# Mutating a nanobody at its interface with a GFA family protein

The target, a GFA family protein from Sphingomonas (possibly one domain of it): MSVQGSCHCGRVRFSVPEMPREVKSCGCSICRKLGNLTAYCHPDDFKLAPESEAALSRYSHGDRMIALCFCATCGCSTHWHALPERFADCFPEGEAPRLGFNARLLDGFDAGAVQVIVTGGREG

The starting nanobody, numbered sequentially along the chain: QVQLQESGGGLVQPGGSLTLSCAASGYTISTYAMGWFRQAPGKENEGVAAISSKRGITTYADSVKGRFTISRDNAKDTVYLRMNSLKPEDTAIYYCASFWFFGLSGFGYEYWGQGTQVTVSS

Folding the sequences together gives this model.
Amino acid sequence: MSVQGSCHCGRVRFSVPEMPREVKSCGCSICRKLGNLTAYCHPDDFKLAPESEAALSRYSHGDRMIALCFCATCGCSTHWHALPERFADCFPEGEAPRLGFNARLLDGFDAGAVQVIVTGGREG
Amino acid sequence: QVQLQESGGGLVQPGGSLTLSCAASGYTISTYAMGWFRQAPGKENEGVAAISSKRGITTYADSVKGRFTISRDNAKDTVYLRMNSLKPEDTAIYYCASFWFFGLSGFGYEYWGQGTQVTVSS
Repeated sequence: MSVQGSCHCGRVRFSVPEMPREVKSCGCSICRKLGNLTAYCHPDDFKLAPESEAALSRYSHGDRMIALCFCATCGCSTHWHALPERFADCFPEGEAPRLGFNARLLDGFDAGAVQVIVTGGREG
Repeated sequence: QVQLQESGGGLVQPGGSLTLSCAASGYTISTYAMGWFRQAPGKENEGVAAISSKRGITTYADSVKGRFTISRDNAKDTVYLRMNSLKPEDTAIYYCASFWFFGLSGFGYEYWGQGTQVTVSS
């Protein structure tokens, strides 16, 4: 059974195949400011409610490979995906495509019940 | 436990060569895009080279194109960066990393190592 997620105001809604057992806390310059707990799935398995497309805003930075998606009303960071025009650059033939989503938005998500892996952002 | 361990750094004269190695343990790299990043004193992290998981497609930062070569040996879970024609501006700590997508973006690193110092000076 799929797991449902939403932003705080409810305008962005999505589902994923299952509750993740581990999440990533990335420390890169953008991610440390967002505070996401990220899990991944195949883009086809991330099911955005059709009406939610109009509720999203997108941010792309640096080499403009991915879009960071968030609710335009309440600001919740929801997911990230390859920009359509950069998809083949991100996932050349043979690569398994991936989409990152903010597990904090999942119904019933408990950060204390999952393994949190700190990634990226090594300042050393 | 997942670990990436870089080696092969050191002091070299301008125009010299070095090959960095990155050995993975606790996972297999065959399903990951892999890359090298560097951080020079007082500068931000810079993606240097990346290699895709399946077909070995590579990309390089313009500053190193033609001089550096990334390769991978999935049987040994190891990634290499061969650096030729080294310049003082290549001096940095070099980090190996695995990514959930191919490219030189620093966004969304999965795992990365402790780094290895490369110093190019006369």

The site has two neighbouring parts. The nanobody's CDR3 lies against a largely hydrophobic surface that includes target I66, L68, W80 and F91, bordered by Y40, K24 and R98. CDR2 meets an acidic target loop running from P92 to E95.

All structures and binding changes here come from computer modelling, not from measurement. Each trial makes two mutations in the current lead, initially the starting nanobody, and they are carried forward only if predicted binding improves.

## CDR3 and the edge of CDR1

Trial 1: what do S105T and Y109P do?

Result: predicted binding is essentially unchanged. Position 105 only grazes target D63 as either serine or threonine. Proline gives up the light touch of Y109 on target C26 and T119 to G121, so neither position seems to contribute much in this design.

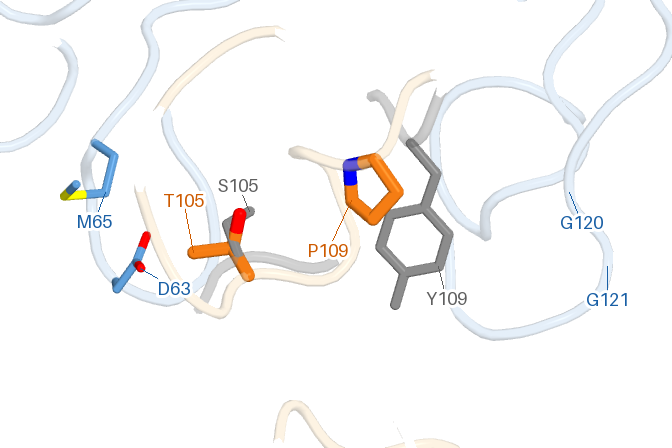
S105T and Y109P near target D63, M65, G120 and G121, with old side chains gray, new ones orange and target residues blue. Each close-up shows one of several predicted models, with close polar atoms joined by dashes; the discussion ignores those that don't recur across predictions.

Trial 2: how does the nanobody fare with Y32V and F99L?

Result: it is a far better predicted binder and becomes the current lead. F99 has no stable target contact, whereas L99 forms a backbone hydrogen bond with target R98. Position 32 brushes R98 before and after. Two smaller side chains may let the loops settle differently, though other contacts are lost and the size of the gain is hard to explain.

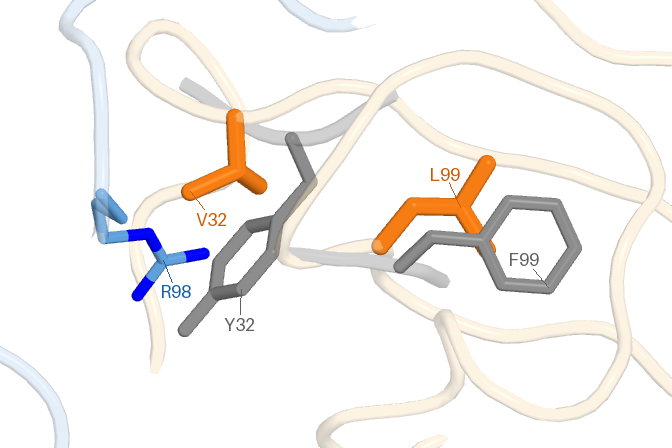
Y32V and F99L beside target R98.

Trial 3: what follows from F101L and E110D?

Result: predicted binding is greatly reduced. Leucine keeps the phenylalanine's contacts with target I66, C90 and F91 but misses M65. The shorter acid at 110 retains its salt bridge to target R98 and adds one to K24, while leaving Y40. The L99 hydrogen bond also disappears.

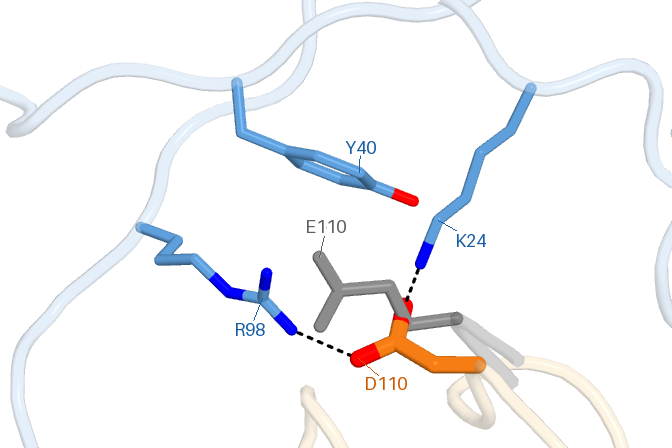
E110D with target K24, Y40 and R98.

Trial 4: what about S52G with F101Q?

Result: this is a poorer predicted binder. Glycine loses most of the serine's contact with target E95. Glutamine still lies against target I66, C90 and F91, without M65, but brings a polar amide to a greasy surface, probably a poor match.

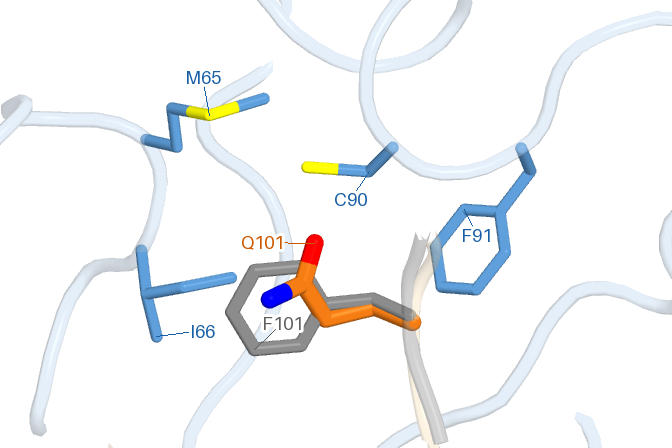
F101Q among target M65, I66, C90 and F91.

## CDR2 and the hydrophobic surface

Trial 5: what happens with S53N and F107V?

Result: predicted binding is reduced. Asparagine preserves the backbone hydrogen bond to target E95 but loses the one made by the serine hydroxyl. F107 spans target C31, I66, L68 and W80, while valine reaches only I66 and W80. Either loss could matter.

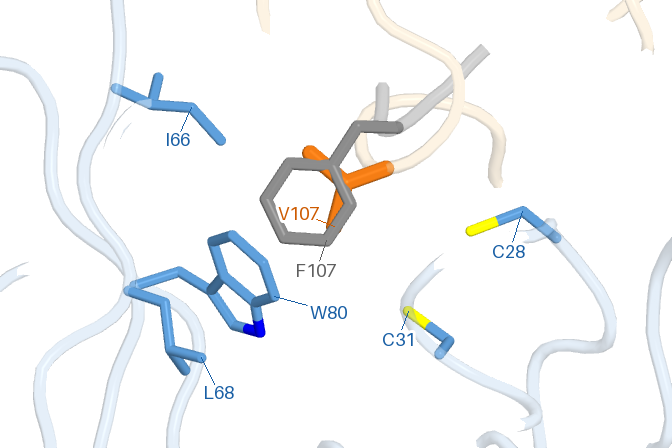
F107V facing target C28, C31, I66, L68 and W80.

Trial 6: how do S52G and R55K compare with the current lead?

Result: predicted binding stays about the same. Glycine again loosens the contact with target E95, and lysine rests against target E93 without the arginine's salt bridge. New contacts elsewhere, including a hydrogen bond from S105 to target D63, may compensate. Since S52G is tolerated here, F101Q is the likelier cause of the decline in trial 4.

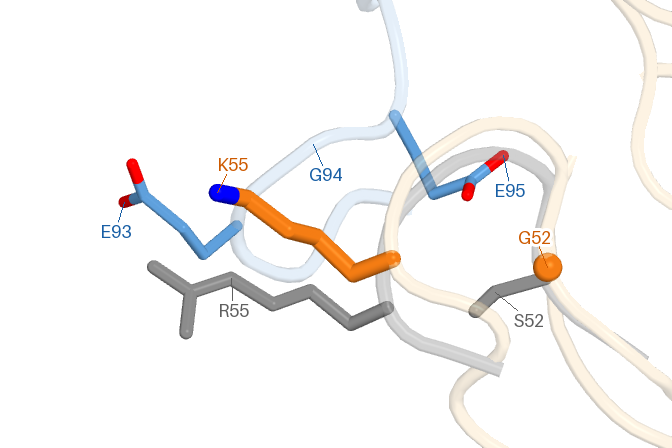
S52G and R55K along target E93, G94 and E95.

Trial 7: what is the effect of V32Y and F101L?

Result: the variant is a much poorer predicted binder. The restored tyrosine only skims target R98, and L101 again falls short of target M65. These modest contact changes do not account for so large a drop.

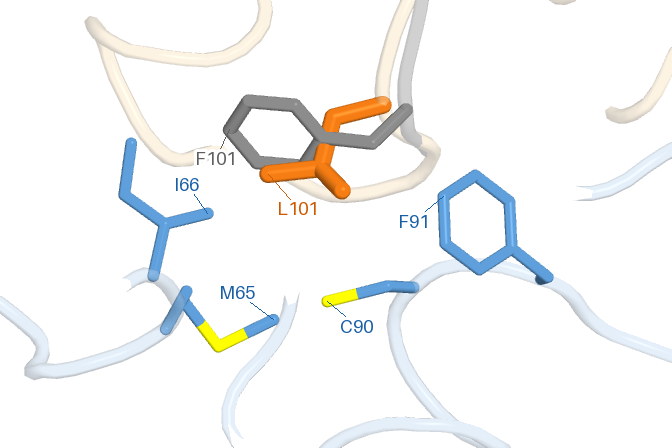
F101L against target M65, I66, C90 and F91.

Trial 8: where do I57T and L99F take the design?

Result: predicted binding is sharply reduced. The smaller, more polar threonine scarcely meets target P92, where isoleucine packs. Restoring F99 goes with loss of the backbone bond to target R98, and the R55 salt bridge disappears too. This fits a preference for leucine at 99, although I57T may share the cost.

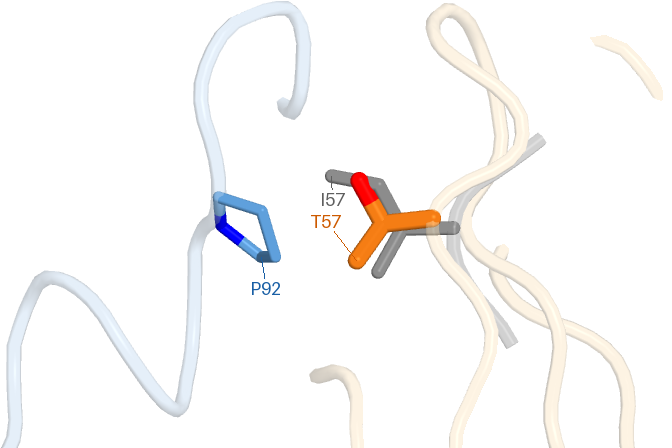
I57T next to target P92.

Trial 9: what comes of S52N and Y111K?

Result: a far poorer predicted binder, with a shifted pose. N52 hydrogen-bonds to the backbone of target D89 instead of resting on E95, and S53 loses both bonds to E95. Lysine at 111 replaces neither the tyrosine's hydrogen bond to target E22 nor its packing on I117. New polar contacts form, apparently without repaying these losses.

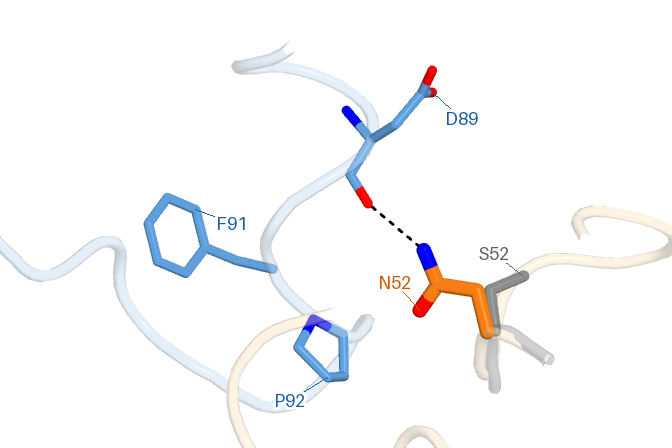
S52N near target D89, F91 and P92, with the old binder laid onto the new pose.

Trial 10: how does the interface respond to S53T and R55H?

Result: predicted binding is greatly reduced, and the model finds no reliable placement for the nanobody. In the current lead, S53 bonds to target E95 and R55 pairs with E93. Threonine's extra methyl could crowd the first contact, while histidine is shorter than arginine and mostly uncharged. Without a dependable structure, both explanations are tentative.

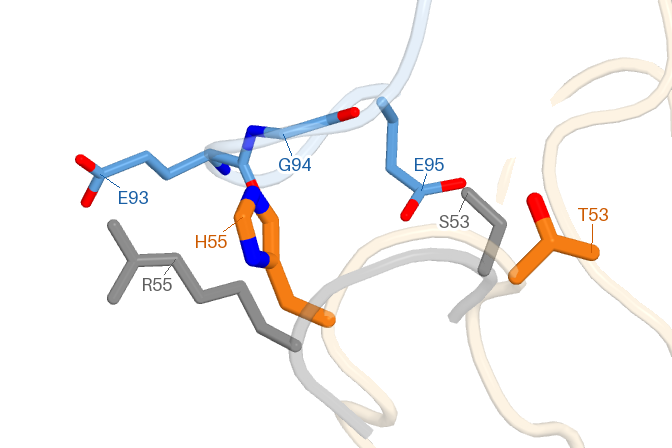
S53T and R55H by target E93, G94 and E95, with the variant laid onto the earlier design's pose.

Trial 11: what do V32I and F101L give?

Result: predicted binding is reduced. I32 has no lasting target contact, L101 once more misses target M65, and the L99 hydrogen bond is lost. Every variant containing F101L fares worse, which suggests that the aromatic ring matters, though the mutation is never tested alone.

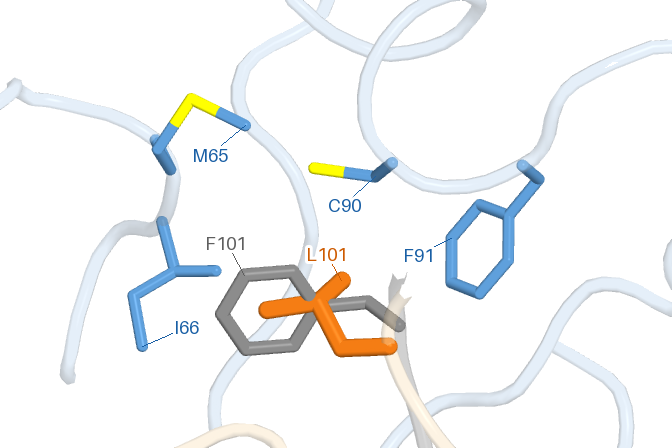
F101L beside target M65, I66, C90 and F91.

Trial 12: what happens when S53N is paired with F107L?

Result: this is a much poorer predicted binder, with an uncertain binding pose. The mutations remove the hydroxyl that bonds to target E95 and the ring that covers target C31, I66, L68 and W80. Only position 107 differs from trial 5, and leucine does worse than the smaller valine, so lost volume cannot be the whole explanation.

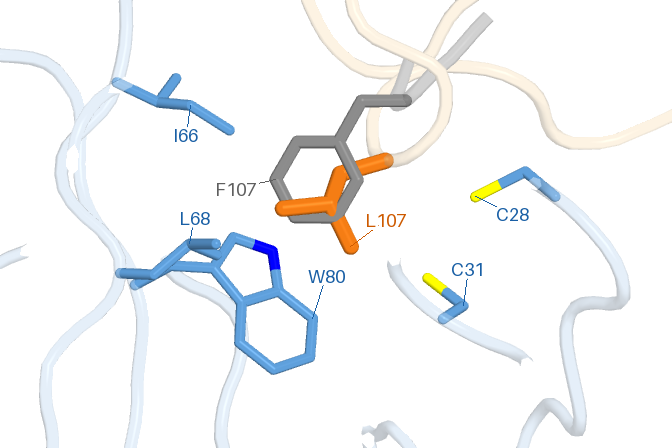
F107L with target C28, C31, I66, L68 and W80.

## CDR3 around target C90, Y40 and W80

Trial 13: what do K54N and F102D do?

Result: predicted binding is strongly reduced, and no trustworthy pose emerges. In the current lead, K54 touches target G94 and makes a backbone bond to E95. F102 packs on target P92 and pairs backbones with C90. Removing a positive charge and adding a negative one near an acidic loop is plausibly unfavorable.

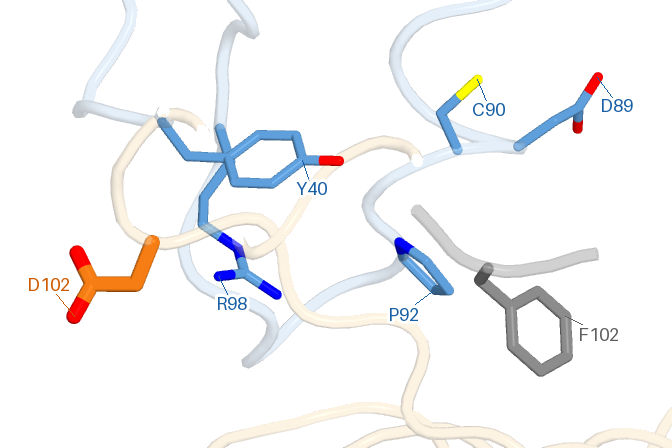
F102D near target Y40, D89, C90, P92 and R98, with the variant laid onto the earlier design's pose.

Trial 14: how about F102W and F107N?

Result: the variant is a far poorer predicted binder and cannot be placed with confidence. Tryptophan adds bulk where F102 meets target C90 and P92. Asparagine puts a small polar group where F107 covers target I66, L68 and W80. Crowding or lost hydrophobic packing could be responsible.

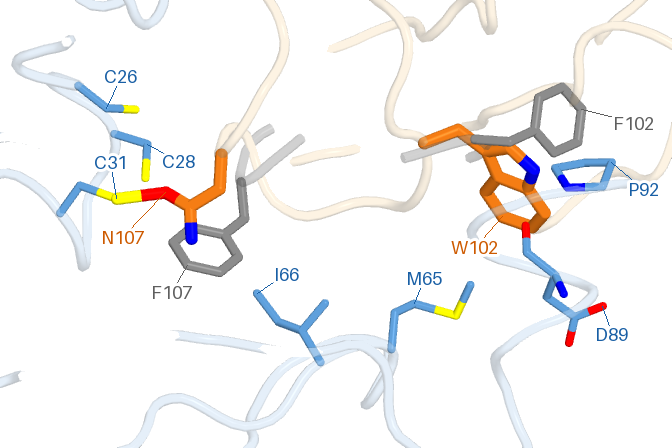
F102W and F107N with target C26, C28, C31, M65, I66, D89 and P92.

Trial 15: what is the outcome of F102M and G108D?

Result: predicted binding is improved, making this the current lead. Flexible methionine keeps the backbone bond to target C90 and the packing on P92, and also packs against C90. Where glycine has no stable contact, D108 lies against target C31 and Y40 and hydrogen-bonds to Y40 and W80, whose hydroxyl and indole NH suit a carboxylate. Meanwhile, W100 takes over the backbone bond to target R98 from L99, and E110 loses its salt bridge. Both mutations may contribute.

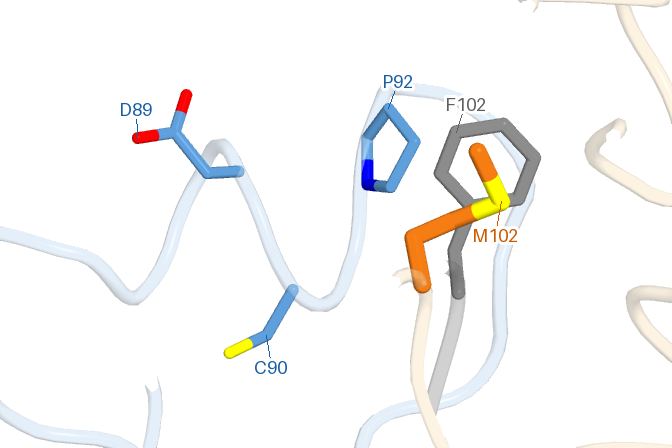
F102M alongside target D89, C90 and P92.

Trial 16: what changes with M102K and D108I?

Result: predicted binding is greatly reduced, leaving the pose unresolved. Lysine brings a charge to the nonpolar contact with target C90 and P92. Isoleucine's side chain cannot accept the hydrogen bonds that D108 receives from target Y40 and W80. Either mismatch might explain the drop.

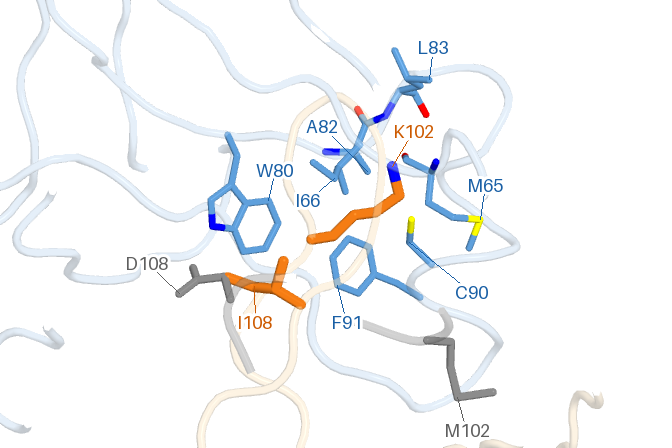
M102K and D108I near target M65, I66, W80, C90 and F91, with the variant laid onto the earlier design's pose.

Trial 17: how do T31N and W100Y fare?

Result: the variant is a better predicted binder, and both mutations are kept. Position 31 only brushes target R98 either way. Tyrosine preserves the tryptophan's packing on target Y40, W80 and R98 and its backbone bond to R98, but hydrogen-bonds to K24 instead of Y40. That makes W100Y the more plausible contributor, though it is not isolated. F101 loses target M65 here, so that contact alone probably does not explain the preference for phenylalanine.

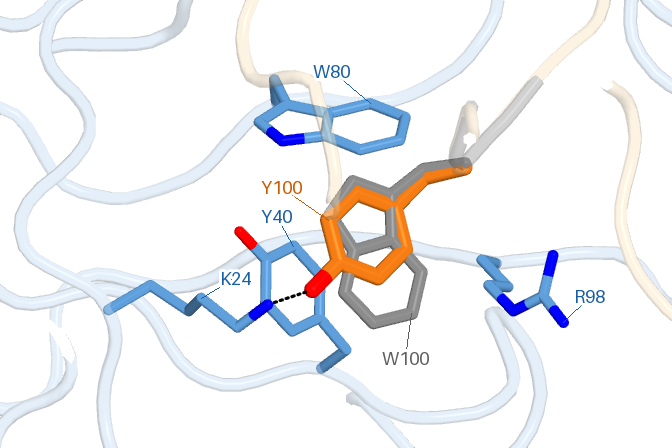
W100Y among target K24, Y40, W80 and R98.

## What the target wants

The best design carries T31N, Y32V, F99L, W100Y, F102M and G108D. It is a far better predicted binder than the starting nanobody, with a confidently modelled interface.

Its sequence: QVQLQESGGGLVQPGGSLTLSCAASGYTISNVAMGWFRQAPGKENEGVAAISSKRGITTYADSVKGRFTISRDNAKDTVYLRMNSLKPEDTAIYYCASLYFMGLSGFDYEYWGQGTQVTVSS

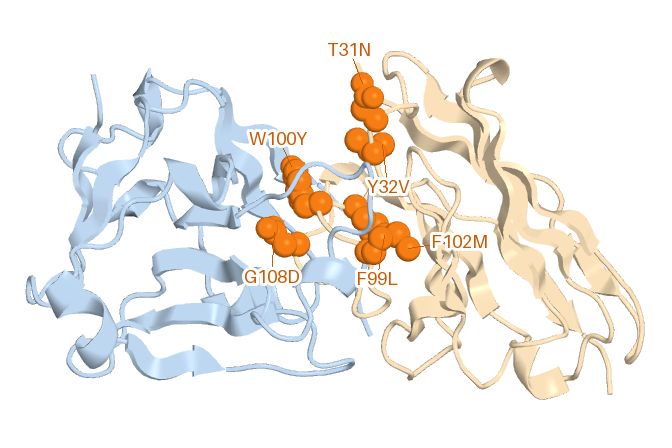
The whole final complex, with the target pale blue, the binder pale orange and side chains that differ from the start as orange spheres.

The predictions favor a CDR3 with aromatic rings at its core: F101 on target I66, W80, C90 and F91, F107 on target I30, C31, I66, L68 and W80, and Y100 between target Y40, W80 and R98. They also favor a flexible, nonpolar methionine at 102 and an aspartate at 108 to bond with target Y40 and W80. The smaller V32 and L99 are preferred as a pair, despite little direct side-chain contact.

In CDR2, the favored arrangement keeps S53 bonded to target E95, a positive residue at 55 beside E93, and hydrophobic I57 on P92. Because mutations come in pairs, individual preferences remain inferences. On that basis, avoid smaller or polar replacements at 101 and 107, charge or extra bulk at 102, and larger side chains at 52 and 53.